Designing a nanobody against a bacterial leucine-rich repeat domain-containing protein

The target is a bacterial leucine-rich repeat domain-containing protein: MRLPQKNERWQELTIHQEVQDETSPGWIRLLELVDEAAADGREVFEPLTNMPPEHSIQIVTLPPSISKLKQVKRLVLYGSSLVRIPPEIGDMTSLKDFSPYTSYRLHWFPYEIRRCKNLRSSVVSTRAIYGNYKFRPPFPALPQHSTLLRPKTCSMCDREFSEAPLQRWTSRRMGSDIVPLLIHACSDECLDSIKDAPDGYVKRPHRGGPGLQQPPPLR

The starting nanobody, numbered sequentially along its chain, is: QVQLVETGGGLVQPGGSLKLSCAASGSSFSEYTMGWYRQAPGKQRELVATMTSVGLIKSEDSVKGRFTISRDNAKNTVYLQMNSLKPEDTAVYYCNAAIFLDPDANYWGQGTQVTVSS

The two are predicted to dock like this:
């Protein structure tokens, strides 16, 4: 089992802070693969199977240039070392199948993934995601104002940030799982427009942390 | 808007079989992830099986090999074939229809009772 018994380590759970080494051979190769996929218009993008394992383990996020992948219908990230999916995944408007299965360091997804209106298939590692129904791990605490993991634009209104964004968690159904989504909002008005999470999850956008009371899970 | 109506529940002996049906009203059935969930008295609702619009199936370990989800998009219907029923399968079974990441497209039926008892 990748997670130990649900116990003391969850009291101090934090979001992965790894910064992508953009000089690494894996990253440089990934940038080339994204550009190639954008240029040839391919429908299936499997970047990690096209590089040696010693390079793929260097990759902890995807580049913003995935926004160019307008014709990709299937994104395959099996067994990755990823800790983040960037908000630009929401610009992959043809995405139908999102397959990060066995990517055990992916605990949450950007709120912008909801912009993938054609998404119809996904396999996530349930035990890896925050708040999952099987083990009910906590959501890590979000700081009042965070400069880390900052996208350029508001998750809700897509305007560029002039001030530090408000970070909040919510939860949404993605296939047979209910997954945590990270929101970056420019204002309380944008936060107020976010609809309630499904039954069995904290209803309103929240900051997580050890004091958060999660309702009994419903799936 | 979607309405879901479950049928096929009932009383059955251990080792028996039942087939549940869930008829969905409305267009766009072929786009929905369809699911069967169950809730026994005093327990939390749990997943039994789901099938995405492209045919990807996920089932709980306790029912694998015994229960089979299927769908007929032409009839707007999802089924749950339940074989080798055990007393612990006794519950209200609910049909669910949802679109990925869409909080407004998540619908539940009223449920159908399945009772496994000698």
């Amino acid at each position: 089992m990748r997670l130990p018994q649900k116990n003391e380590r969850w009291q101090e759970l934090t979001i992965h802070q790894e910064v992508q080494d953009e000089t690494s051979p894996g990253w440089i190769r990934l940038l080339e693969l994204v550009d190639e996929a954008a240029a040839d218009g391919r429908e299936v993008f499997e970047p990690l199977t096209n590089m040696p394992p010693e390079h793929s383990i260097q990759i902890v996020t995807l580049p913003p240039s995935i926004s160019k992948l307008k014709q990709v219908k299937r994104l395959v990230l099996y067994g990755s070392s990823l800790v983040r999916i960037p908000p630009e995944i929401g610009d992959m408007t043809s995405l139908k199948d999102f397959s990060p299965y066995t990517s055990y360091r992916l605990h949450w997804f950007p709120y912008e993934i909801r912009r993938c209106k054609n998404l119809r298939s996904s396999v996530v590692s349930t035990r890896a995601i925050y708040g999952n129904y099987k083990f009910r791990p906590p959501f890590p605490a979000l700081p009042q104002h965070s400069t880390l993991l900052r996208p350029k634009t508001c998750s809700m209104c897509d305007r560029e940030f002039s001030e530090a964004p408000l970070q909040r968690w919510t939860s949404r159904r993605m296939g047979s799982d209910i997954v945590p989504l990270l929101i970056h909002a420019c204002s309380d008005e944008c936060l107020d427009s976010i609809k309630d999470a499904p039954d069995g999850y904290v209803k309103r956008p929240h900051r997580g942390g050890p004091g958060l009371q999660q309702p009994p899970p419903l799936r | 808007q979607v309405q879901l109506v479950e049928t096929g529940g009932g009383l059955v002996q251990p080792g028996g079989s039942l087939k549940l049906s869930c008829a969905a009203s409305g267009s766009s059935f072929s786009e929905y992830t369809m699911g069967w969930y169950r809730q026994a008295p005093g327990k939390q609702r749990e997943l039994v099986a789901t099938m995405t619009s492209v045919g990807l199936i996920k089932s709980e370990d306790s029912v694998k090999g015994r229960f089979t989800i299927s769908r007929d998009n032409a009839k707007n219907t999802v089924y749950l074939q339940m074989n080798s029923l055990k007393p612990e399968d006794t519950a209200v079974y609910y049909c669910n229809a949802a679109i990925f990441l869409d909080p407004d497209a998540n619908y539940w039926g009223q449920g159908t009772q399945v009772t496994v008892s000698s």

Every structure and binding effect here is a computational prediction, and none has been measured.

The first mutant carries N106I in the binder's CDR3, where N106 only grazes the target's R173. Grafting it onto the starting design greatly loosens the predicted grip, and no reliable bound structure emerges. Isoleucine probably makes a poor neighbour for the charged tip of an arginine, since its side chain cannot accept a hydrogen bond.

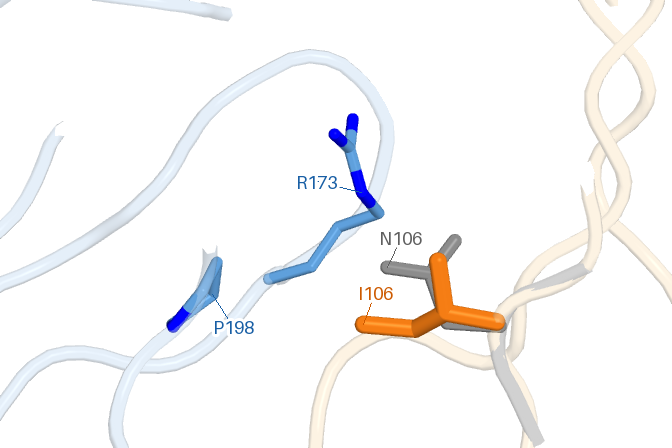
N106I on the earlier pose near target R173 and P198, with the old side chain gray, the new one orange and target residues blue. These views use one predicted model apiece and draw its polar contacts as dashes; the text follows the consensus of the predictions, so the two can differ.

The next mutant combines T52I in CDR2 with P103V and D104S in CDR3. T52 brushes target R120, P103 rests against target R172 and K195, and D104 touches K195 and forms a salt bridge with it. Per the model, binding moves sharply downward, and the binder cannot be placed with confidence. Losing a rigid proline or a charge pair could each matter, but the three effects cannot be separated.

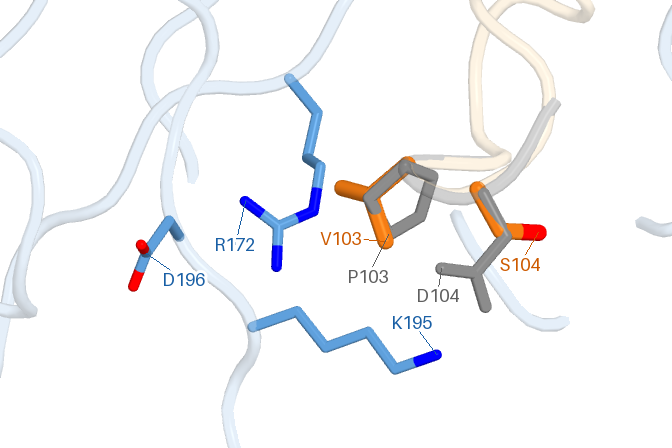
P103V and D104S on the earlier pose, near target R172, K195 and D196.

S53E changes a CDR2 serine that makes slight contact with target R120. The result is predicted to be a far looser binder than the running best, with no trustworthy pose. A glutamate near an arginine looks attractive, and the contacts do not explain the loss.

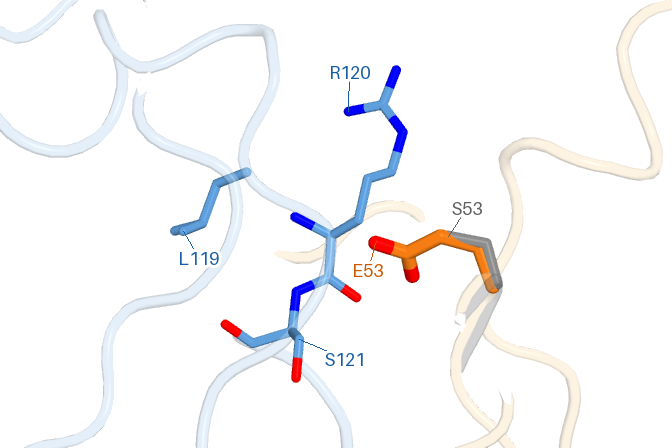
S53E on the earlier pose, beside target L119, R120 and S121.

A98F replaces a CDR3 alanine that hardly reaches target R173. Swapped into the running best, it boosts predicted binding and is carried forward. F98 lies against R173, and the binder's N96 and N106 both gain hydrogen bonds to that arginine. Elsewhere, binder Y37 loses contact with R219, T50 eases away from S176, and K58 loses its salt bridge to D177. An aromatic ring suits the flat, charged end of an arginine, and the tighter enclosure of R173 seems to outweigh these losses.

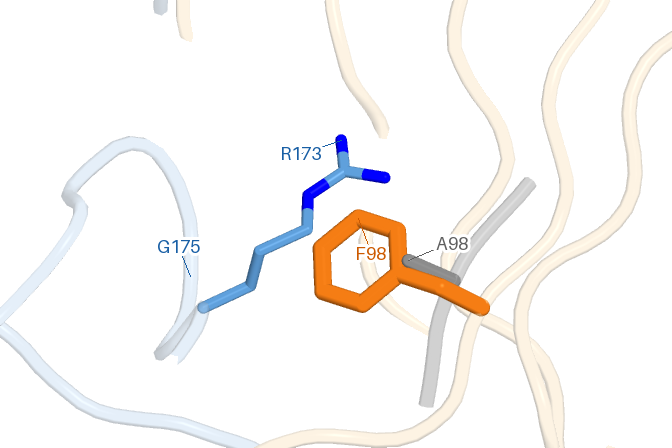
A98F with target R173 and G175.

F100Y adds a hydroxyl to a CDR3 ring that nestles among target L119, R120, S121, S122, M174 and G175. Grafting it onto the running best leaves the predicted grip about the same, so F100 stays. Tyrosine keeps most of those contacts and hydrogen bonds to both the backbone and side chain of S122, while binder L56 meets S121. The new bonds may only repay the cost of taking the hydroxyl out of water.

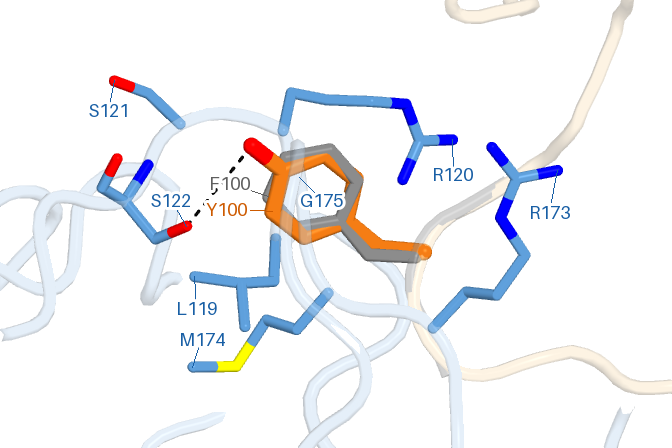
F100Y among target L119 to S122 and R173 to G175.

P103Y alters the CDR3 proline that sits against target R172 and K195. Per the model, binding falls far below the running best, and no dependable complex is found. The large ring may not fit, or the loop may need proline's restricted backbone.

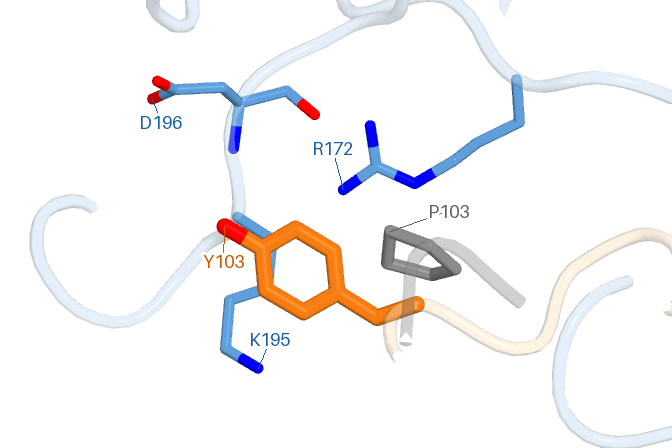
P103Y on the earlier pose, near target R172, K195 and D196.

P103D puts a negative charge beside the same two basic residues. This mutant is expected to bind far more loosely than the running best, and its placement is uncertain. Since a large aromatic and a small acid both fare badly, the likelier explanation is that proline itself matters, perhaps by holding CDR3 in shape.

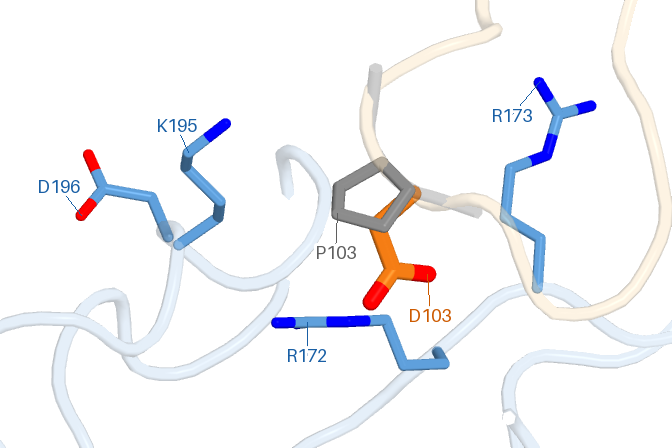
P103D on the earlier pose, near target R172, R173, K195 and D196.

E31D in CDR1, S53T in CDR2 and F98D in CDR3 come together. E31 holds target R120 through a salt bridge and a backbone hydrogen bond, S53 skims that arginine, and F98 covers target R173. Swapped into the running best, the trio severely impairs predicted binding and leaves no convincing pose. Removal of the ring at 98 is a natural suspect, though this mutant cannot single it out.

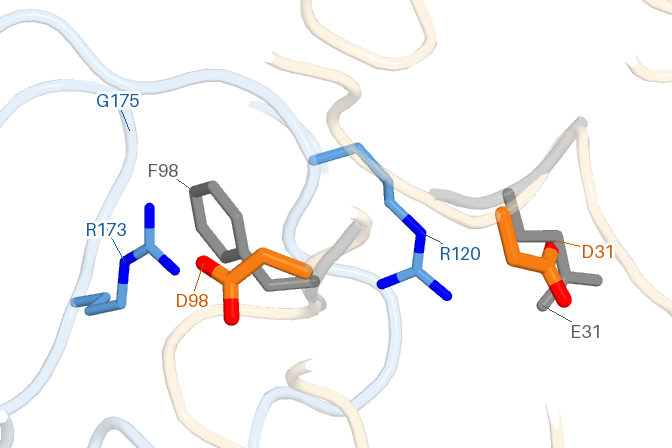
E31D and F98D on the earlier pose, with target R120, R173 and G175.

F98D alone exchanges the ring against target R173 for a short acid. Grafting it onto the running best greatly weakens the predicted grip, again without a reliable structure. This mutation is therefore enough to account for the previous result. The position appears to favor a broad nonpolar surface, and burying a charge there may cost more than any attraction to R173 returns.

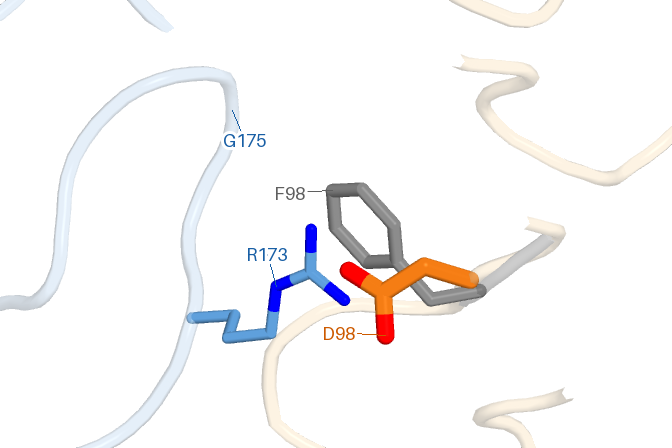
F98D on the earlier pose, beside target R173 and G175.

T50I changes a CDR2 threonine that now makes only marginal contact with target S176. Per the model, binding moves upward, and I50 joins F98 in the running best. The isoleucine fits against target G175 and S176, and binder R45 gains contact with L218. It keeps threonine's branched shape but is larger and nonpolar, so it probably fills space beside this target loop.

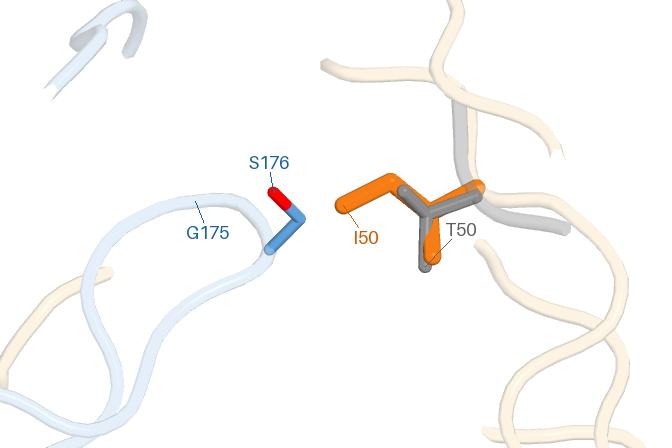
T50I with target G175 and S176.

T52E, N96K and F98D are tested as a set. T52 lightly touches target R120, while in CDR3 N96 hydrogen bonds to target R173 and F98 leans on it. The mutant is modelled as a far looser binder than the running best, and it docks differently. E52 contacts target R105 and forms a salt bridge with it, D98 pairs with target R9, and K96 sits near that arginine's like charge. Disrupting the pocket for R173 plausibly dislodges the binder, and salt bridges at another site do not compensate.

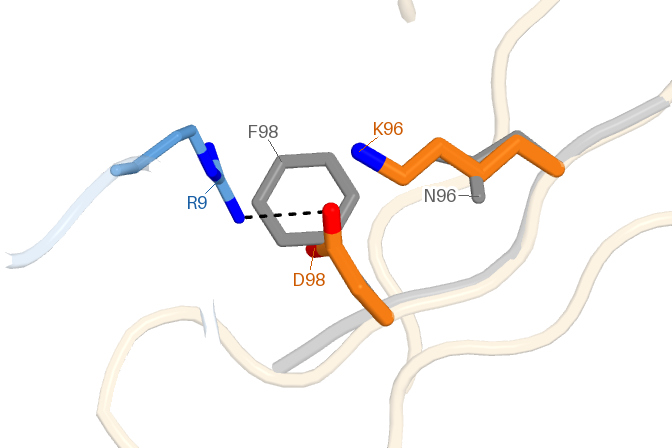
F98D and N96K near target R9, with the old binder laid onto the new pose.

Another mutant combines E31D, K58N and N106D, one in each CDR. E31 has its salt bridge and backbone hydrogen bond to target R120, K58 touches target S176, and N106 hydrogen bonds to target R173. Swapped into the running best, the set boosts predicted binding, and all three are kept. D31 retains the backbone bond but loses the salt bridge. N58 stays against S176 and adds a hydrogen bond to it, and D106 presses against R173 in a salt bridge. Stronger pairing with R173 and less positive charge facing a basic surface are both plausible reasons, but no single mutation can take the credit.

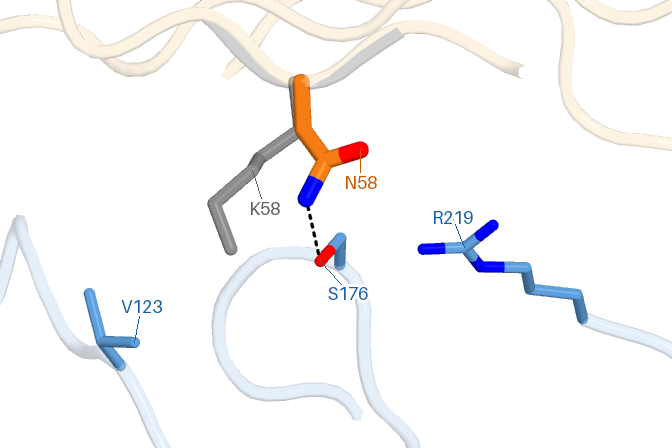
K58N with target V123, S176 and R219.

N96K on its own replaces the CDR3 asparagine that hydrogen bonds to target R173. Grafting it onto the running best drastically loosens the predicted grip, and the model settles on no credible pose. Lysine likely hurts by replacing a hydrogen bond acceptor with a longer side chain that repels the arginine.

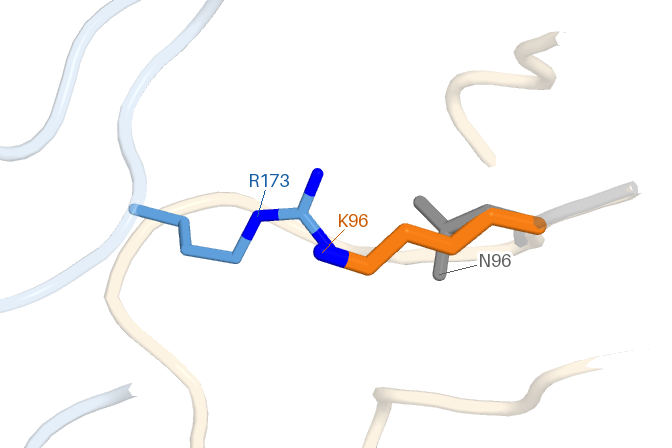
N96K on the earlier pose, beside target R173.

D106L changes the CDR3 aspartate that contacts target R173 and pairs with its charge. Per the model, binding drops steeply, with no well-defined complex. Leucine here echoes the earlier isoleucine. Both lack the side-chain oxygen of asparagine and aspartate, which suggests that R173 needs a polar partner on this side.

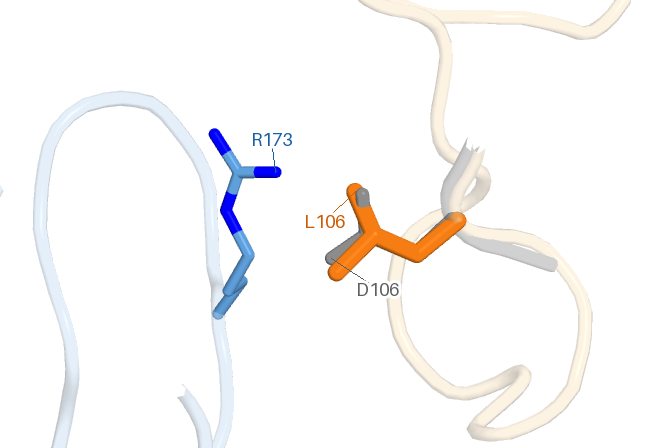
D106L on the earlier pose, beside target R173.

D104N neutralizes the CDR3 aspartate that forms a salt bridge with target K195. The mutant is predicted to bind about as tightly as the running best, so D104 stays. N104 makes only faint contact with K195, implying that the salt bridge adds little, perhaps because water competes for both charges.

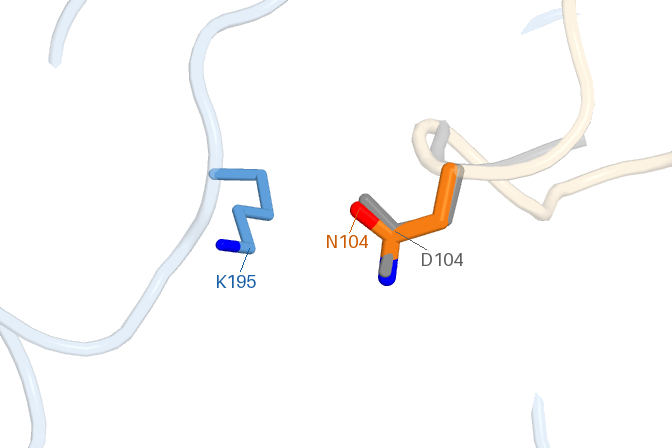
D104N with target K195.

The best design overall carries A98F, T50I, E31D, K58N and N106D. It has a confidently modelled interface and is predicted to bind far better than the start.

Its sequence is: QVQLVETGGGLVQPGGSLKLSCAASGSSFSDYTMGWYRQAPGKQRELVAIMTSVGLINSEDSVKGRFTISRDNAKNTVYLQMNSLKPEDTAVYYCNAFIFLDPDADYWGQGTQVTVSS

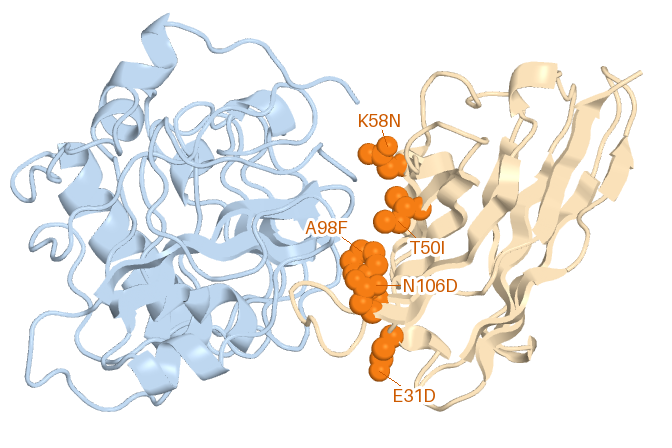
The final complex, with the target pale blue, the binder pale orange and side chains that differ from the start as orange spheres.

The predictions favor a binder built around the target's R173, with an aromatic ring at binder position 98, hydrogen bond partners at Y37 and N96, and a polar residue at 106, aspartate in the best design. Binder L101 adds a backbone hydrogen bond to R173 and lies against target I113, R114 and M174, though it is never varied. Position 100 accepts phenylalanine or tyrosine against target L119 to S121, M174 and G175, and position 103 favors proline.

Around that core, the predictions favor isoleucine at binder position 50 beside target S176. N58 also bonds to S176 and D31 bonds through its backbone to R120, although their separate contributions are unknown. The untested framework residues Q44, L47 and E60 meet the target's terminal L218 and R219, and the charge at binder position 104 appears dispensable.

The changes to avoid are lysine at 96, aliphatic side chains at 106, replacement of P103, and acids at 53 or 98. Although this target surface is rich in arginine and lysine, the predictions favor negative charge only where it fits the local shape.